Student: The target is citrate lyase holo-[acyl-carrier protein] synthase from Endozoicomonas: MSRVTLQDMLQARDWRREQQQRMLKQHGGSLISFTINMPGDVKDCYASRVAFEQGLKAVQTLLGKKDWQCLDTLTERKATGPLALMALAQPDTTVVKQAMIELENEHPLGRLFDLDVLDRDGRILSRKEFGAPVRKCLLCHLDAVICARSQQHDIQQLRTHIHELVMSQQTTVDE

The starting binder is a nanobody: DVQLVESGGGLVQPGGSLRLSCAASESNFADYDMAWYRQGPGEQRELVAVIKKRGNTAYADSVKGRFTISRDNAKNMVYLLMSNLRPEDTAVYYCNRIQGGPWGQGTQVTVSS

This is the structural model for those sequences.
């Protein structure tokens, strides 16, 4: 498994910003930016790949049910982790963001999903302004930021839990 | 536009500690990954520490174990606790979103006997 450096993450973030700006300029509607919240410096692993494919499928299913046309899709599967950018014909970023928050809350792997919605100016829409609850820790009841700051769980504990959660979802889909 | 105000720098002896603060003005602060950067004399700005919106952190090897980045989303604040400071940590320190944006004035940290 490849470990990513801080410099690798910076380069991936710069590239992502460039693609976001390009797609917003081309299409002018709402943009969904999807990544996987994977703790530690190994971002590309079996668990993150499975979570990404399930999340991407869930988003695509949702877009179909809402009849929101996807004008352009870009996916990348690099050592820095998987990424999807989806440009929508739906110009109302508010309804798109509400749907993404609901998907994060309802999907079994939803706590692993990082579903940002960008407006036409490239601004990330705020969860707080939508009344969404603060992001929670995967393992306990604490807010994610508070739990991380207090070091309640080590990286290996988090990664083990994520692996078990992902494996449990694979068996429910089989055979 | 976004305003970022860094503070907490100063002159400190080797082995000393400082706590830097970054105040952000934007209402969607909690939805961005944040970072501290530094720029030494005649050097390019380098990434020092990252804190993701969910609180996960990452550090440059040169500061790992000595620096701690944290955030308070309710107050729109990012912090950098620097301990066991060395002369090579002397730099102007800046906070910003990882993907970039307008830079603040920074805060000078000088480690000298």
């Amino acid at each position: 498994m490849s470990r990513v450096t801080l410099q690798d993450m910076l380069q991936a973030r710069d590239w992502r910003r460039e693609q976001q700006q390009r797609m917003l300029k081309q299409h002018g509607g709402s943009l969904i930016s999807f990544t996987i919240n994977m703790p530690g410096d190994v971002k590309d692993c079996y668990a993150s790949r499975v979570a990404f494919e399930q999340g991407l499928k869930a988003v695509q299913t949702l877009l179909g049910k809402k009849d929101w046309q996807c004008l352009d899709t870009l996916t990348e599967r690099k050592a820095t982790g998987p990424l999807a950018l989806m440009a929508l014909a739906q110009p109302d970023t508010t309804v798109v963001k509400q749907a993404m928050i609901e998907l994060e809350n309802e999907h079994p792997l939803g706590r692993l999903f990082d579903l940002d919605v960008l407006d036409r100016d490239g601004r990330i829409l705020s969860r707080k302004e939508f009344g969404a609850p603060v992001r929670k820790c995967l393992l306990c009841h604490l807010d994610a930021v508070i739990c991380a700051r207090s070091q309640q769980h080590d990286i290996q504990q988090l990664r083990t839990h994520i692996h078990e959660l992902v494996m449990s979802q694979q068996t429910t889909v089989d055979e | 536009d976004v305003q970022l105000v860094e503070s907490g720098g100063g002159l400190v002896q080797p082995g000393g500690s400082l706590r830097l603060s970054c105040a952000a003005s934007e209402s969607n602060f909690a939805d961005y990954d944040m970072a501290w950067y530094r720029q030494g004399p005649g050097e390019q700005r380098e990434l020092v520490a990252v804190i993701k919106k969910r609180g996960n952190t990452a550090y440059a090897d040169s500061v790992k174990g000595r620096f701690t980045i944290s955030r308070d989303n309710a107050k729109n604040m990012v912090y950098l606790l620097m301990s066991n400071l060395r002369p090579e940590d002397t730099a102007v320190y800046y906070c910003n979103r990882i993907q970039g944006g307008p830079w603040g004035q920074g805060t000078q940290v000088t480690v000298s006997s």

How does it sit?

Tutor: Structures and outcomes here all come from prediction, and no experiment confirms them. Numbering is sequential along each chain, with no antibody scheme.

In the binder's CDR1 loop, Asn28 and Tyr32 hydrogen-bond to the backbone of target Ile124, while Asp31 pairs with target Arg135. In CDR2, Lys53 forms salt bridges with target Asp114 and Asp116, and Arg54 lies against target Arg135. Ile98 in CDR3 rests on a helix at target Arg13, and the binder's framework touches target Leu6, Val145 and Arg149.

Student: What comes of changing the binder's alanine 30 to aspartate?

Tutor: A predicted gain. Alanine only grazes target Arg135, whereas aspartate forms a salt bridge with target Lys128, probably the source of the benefit. The change enters the parent sequence, the best design so far, from which each round starts.

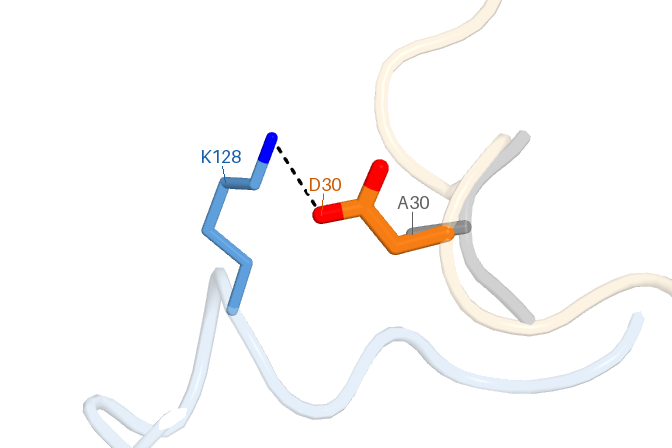
Alanine 30 to aspartate near target Lys128, with the old side chain gray, the new one orange and the target blue. Throughout, dashed lines are the polar contacts of just the one model drawn; only those that persist from model to model count as bonds in the text.

Student: And alanine 58 to glycine, in CDR2?

Tutor: It is about level by the score, so the parent sequence keeps alanine. Contact with target Leu6 fades without the methyl group, which apparently contributes little.

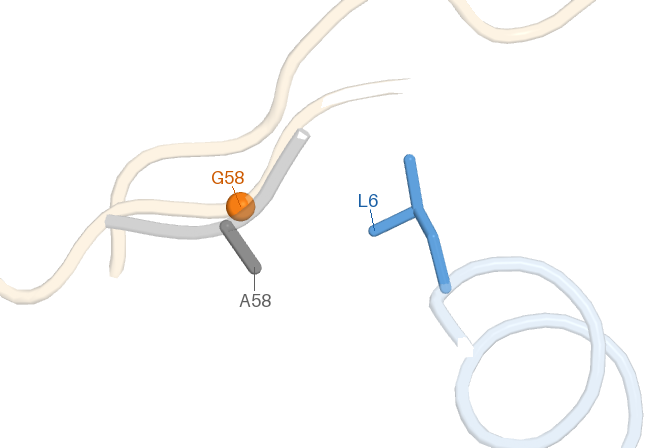
Alanine 58 to glycine, beside target Leu6.

Student: What about tyrosine 32 to glycine?

Tutor: That is inferior by the score and is dropped. Tyrosine both packs against target Ile124 and bonds to its backbone. Glycine has no ring to offer and may loosen the loop, though no reliable pose emerges to show this.

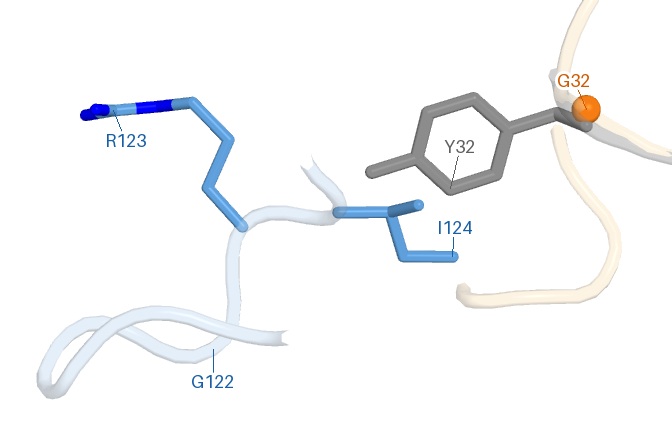
Tyrosine 32 to glycine, with target Gly122, Arg123 and Ile124.

Student: How does arginine 54 to tyrosine fare?

Tutor: It is superior by the score and joins the parent sequence. Arginine has a salt bridge to target Asp114 and a backbone hydrogen bond to Val145, but sits near the target's positive Arg135. Tyrosine gives up both bonds yet still lies against target Asn37, Arg135 and Ala144, and binder Asp30 gains a backbone hydrogen bond to Arg135. Keeping the packing without the repulsion plausibly outweighs the lost bonds.

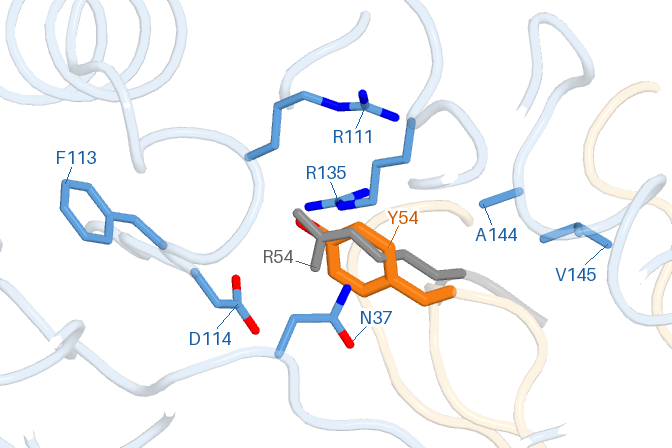
Arginine 54 to tyrosine, among target Asn37, Asp114, Arg135 and Ala144.

Student: Back in CDR1, asparagine 28 to lysine?

Tutor: A large predicted loss, so asparagine stays. Its short, neutral side chain fits against target Ser126 while bonding to the Ile124 backbone. Lysine may be too long or too positive, but the variant cannot be placed with confidence.

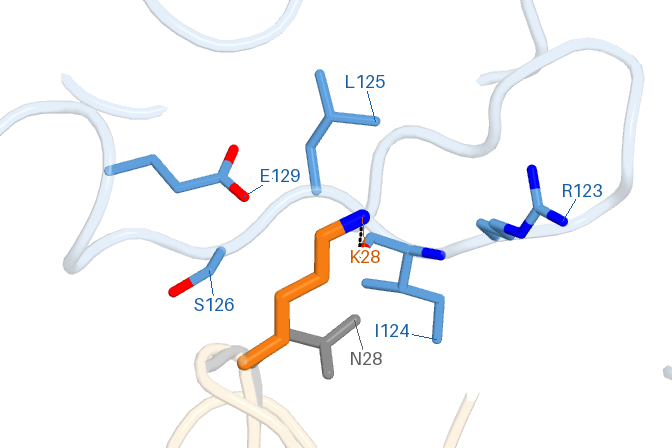
Asparagine 28 to lysine, near target Ile124, Ser126 and Glu129.

Student: What does asparagine 56 to aspartate do?

Tutor: It brings a predicted gain and is carried forward. Asparagine only brushes target Asn37 and Pro39; aspartate settles against Pro39, although binder Tyr54 loses contact with target Ala144. A closer fit to this target loop may help, as may negative charge on a largely basic surface.

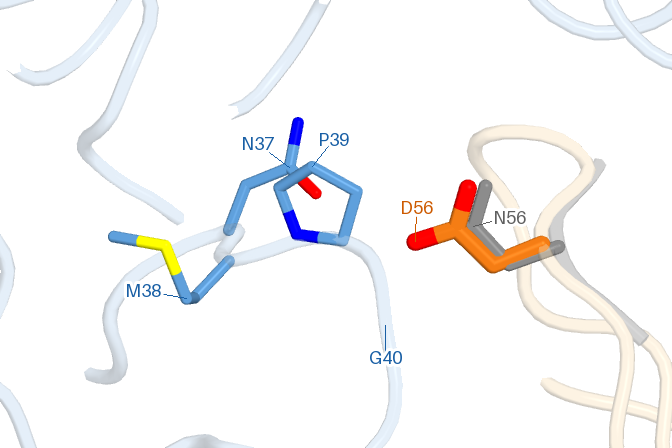
Asparagine 56 to aspartate, along the target loop from Asn37 to Gly40.

Student: And glutamine 99 to aspartate, in CDR3?

Tutor: The score hardly moves, and glutamine stays. The backbone hydrogen bond to target Arg17 persists, while aspartate adds a salt bridge to target Arg16 and contact with Arg13. Why these bring no benefit is unclear.

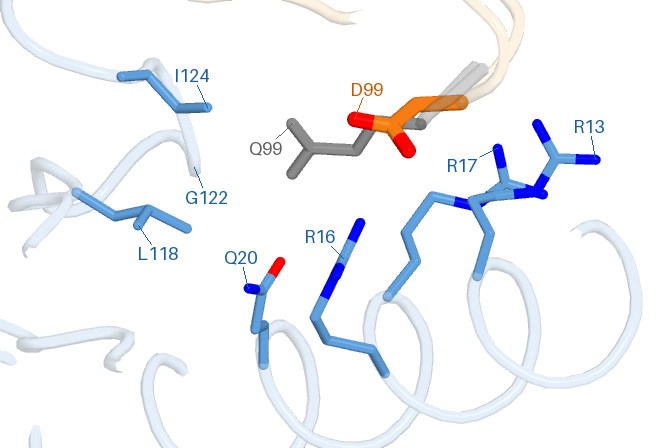
Glutamine 99 to aspartate, near target Arg13, Arg16 and Arg17.

Student: What of asparagine 28 to lysine in the present parent sequence?

Tutor: It is far inferior by the score and is set aside. Lysine keeps the bond to target Ile124 and touches Ser126 and Glu129, and binder Asp31 gains a bond to Ser126. However, binder Ser27 and Asp30 lose their hydrogen bonds to target Glu129 and Arg135, and binder Asp31 no longer rests on target Arg127. The longer side chain seems to unsettle its neighbours.

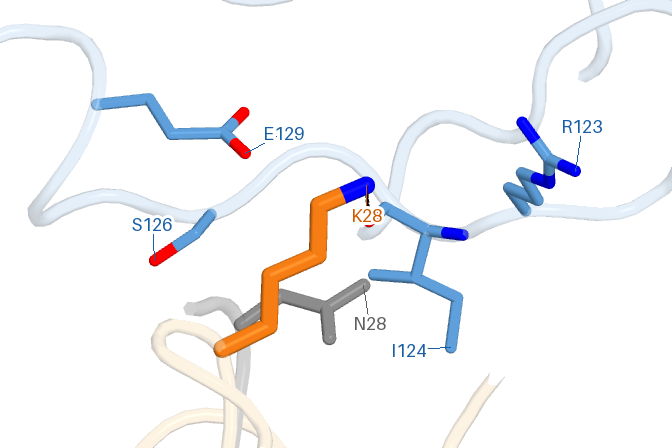
Asparagine 28 to lysine, with target Arg123, Ile124, Ser126 and Glu129.

Student: How about aspartate 56 to isoleucine?

Tutor: The predicted loss is large, so aspartate remains. It rests on target Pro39, whereas isoleucine yields no dependable pose. A branched, nonpolar side chain probably suits this spot less than a small polar one.

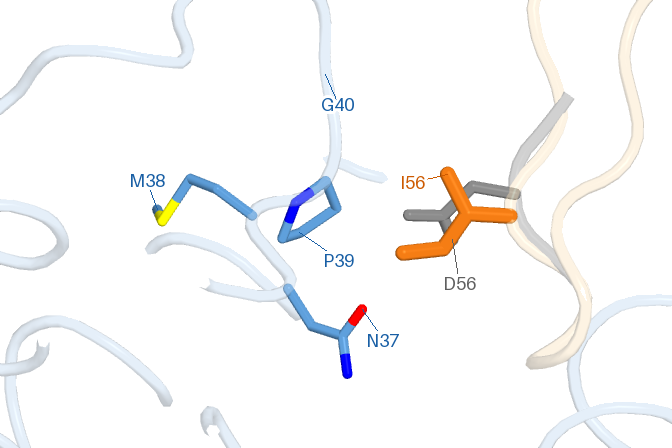
Aspartate 56 to isoleucine, beside target Asn37 and Pro39.

Student: And tyrosine 32 to lysine?

Tutor: Far inferior by the score, and not kept. The binder's placement becomes uncertain. Presumably a flexible, charged chain cannot replace the ring against target Ile124.

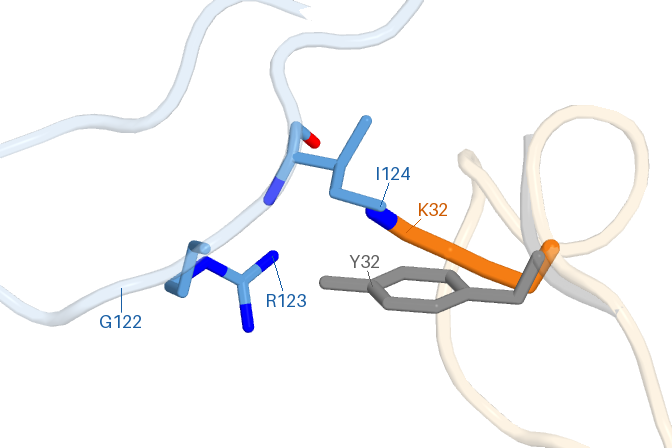
Tyrosine 32 to lysine, laid onto the earlier design's pose near target Arg123 and Ile124.

Student: What about tyrosine 32 to arginine?

Tutor: Also a large predicted loss, so tyrosine stays. Arginine scarcely reaches target Ile124 and lacks the bond to its backbone. Binder Ser27, Asn28 and Asp30 also lose contacts with target Glu129, Ser126 and Arg135, respectively, suggesting that tyrosine helps seat the whole loop.

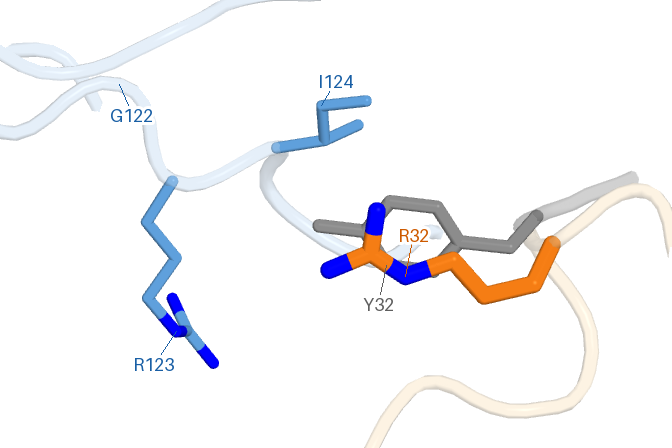
Tyrosine 32 to arginine, with target Gly122, Arg123 and Ile124.

Student: What happens with glycine 55 to leucine, in CDR2?

Tutor: The variant is far inferior by the score and is discarded. Glycine lightly touches target Val145 and Ala148, and leucine gives no trustworthy pose. There may be no room beside that helix, or the binder's turn may need glycine's flexibility.

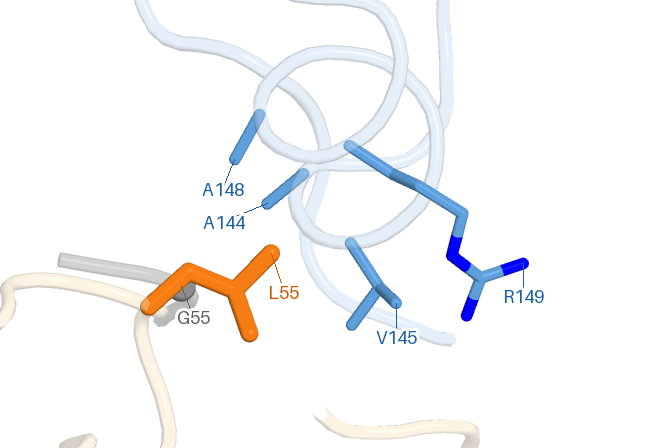
Glycine 55 to leucine, facing target Val145 and Ala148.

Student: And lysine 53 to tryptophan?

Tutor: This round ends in a large predicted loss, leaving lysine in place. Lysine pairs with target Asp114 and Asp116, which a bulky neutral ring cannot do. The variant's pose is unresolved, but those salt bridges appear worth the nearness of target Arg135.

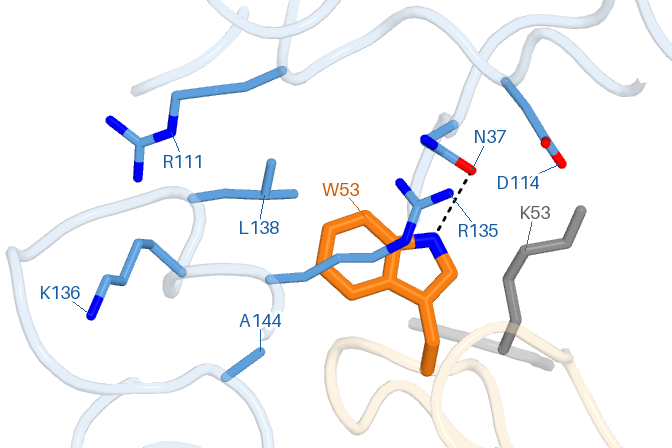
Lysine 53 to tryptophan, near target Asp114 and Arg135.

Student: How does isoleucine 98 to leucine do?

Tutor: It is superior by the score and becomes the parent sequence. Isoleucine leans on target Arg13; with leucine, the binder's backbone hydrogen-bonds to that residue instead. Moving the branch away from the backbone may allow a better approach.

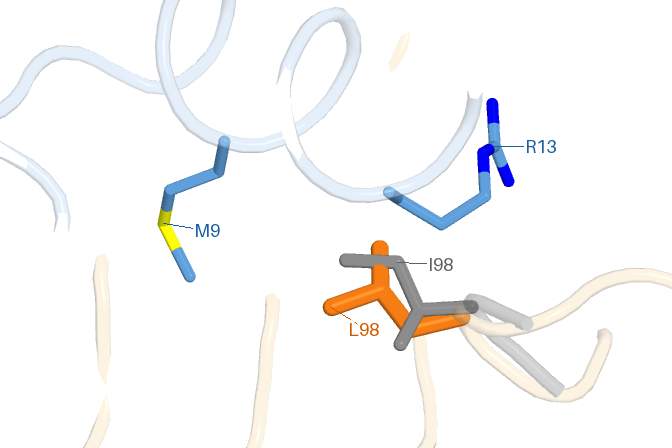
Isoleucine 98 to leucine, beside target Met9 and Arg13.

Student: With that leucine present, what about asparagine 28 to lysine?

Tutor: Again a large predicted loss, and it is rejected. Lysine bonds to target Ile124 but loses the packing against Ser126. Binder Asp31 gains a bond to target Ser126, and binder Asp72 a salt bridge to target Arg149. These apparently cannot offset the hydrogen bonds lost from binder Ser27, Asp30 and Asp31 to target Glu129, Arg135 and Arg127.

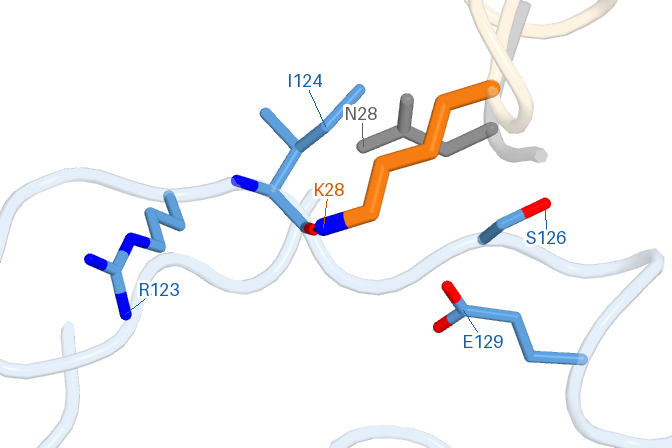
Asparagine 28 to lysine, beside target Ile124, Ser126 and Glu129.

Student: And glutamine 99 to aspartate in this parent sequence?

Tutor: Essentially level by the score, so it is not adopted. Aspartate again pairs with target Arg16, while either residue bonds to target Arg17 through its backbone. That shared contact may be what matters here.

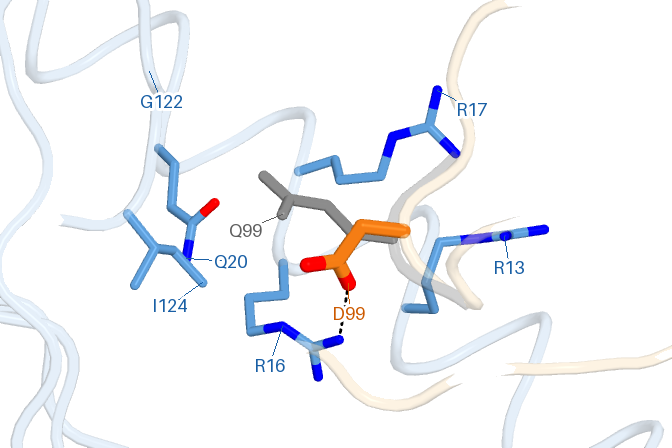
Glutamine 99 to aspartate, with target Arg16 and Arg17.

Student: What about alanine 58 to asparagine?

Tutor: It is inferior by the score, and alanine stays. Alanine now just skims target Leu6 and Met9, while asparagine presses on Met9 and hydrogen-bonds to target Asp41. The added contacts do not explain the loss, though placing an amide against a nonpolar patch could carry a cost.

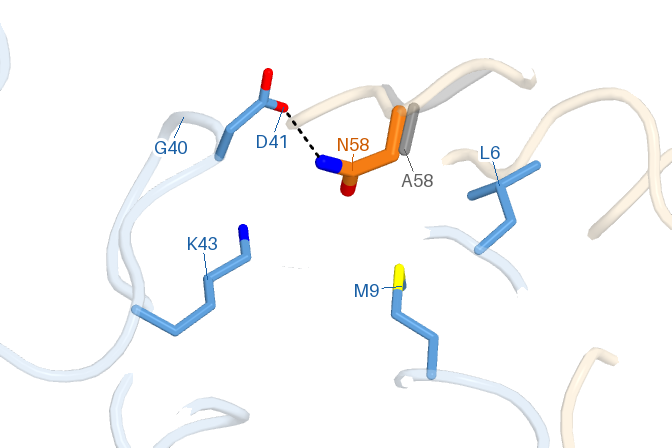
Alanine 58 to asparagine, near target Leu6, Met9 and Asp41.

Student: Which design is best overall?

Tutor: The one combining alanine 30 to aspartate, arginine 54 to tyrosine, asparagine 56 to aspartate and isoleucine 98 to leucine. It is far superior to the start by the score, with a confidently predicted interface: DVQLVESGGGLVQPGGSLRLSCAASESNFDDYDMAWYRQGPGEQRELVAVIKKYGDTAYADSVKGRFTISRDNAKNMVYLLMSNLRPEDTAVYYCNRLQGGPWGQGTQVTVSS

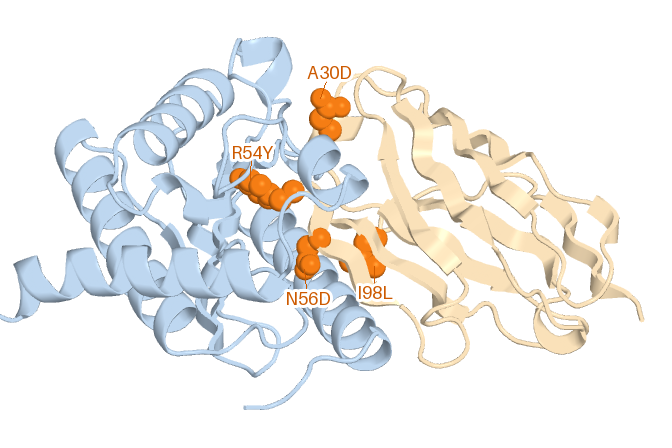
The final complex, with the target pale blue, the binder pale orange and the changed side chains as orange spheres.

Student: So what does this target want from a binder?

Tutor: The predictions favor a CDR1 that follows the target from Ile124 to Glu129. Binder Asn28 and Tyr32 supply a short amide and an aromatic ring, both residues bonding to the target's backbone, while acidic Asp30 and Asp31 meet target Lys128 and Arg135.

In CDR2, they favor charges matched locally: positive Lys53 for target Asp114 and Asp116, neutral aromatic Tyr54 against target Arg135, and acidic Asp56, which in the final model pairs with target Lys43 and bonds to the Gly40 backbone. CDR3 holds target Arg13 and Arg17 through its backbone, with leucine preferred to isoleucine at 98.

They argue against lysine at binder position 28, replacing Tyr32 with glycine or a basic residue, bulky nonpolar side chains at 53, 55 or 56, and asparagine at 58. An extra salt bridge, as at 99, need not bring a predicted gain, so judge each change by what happens across the interface.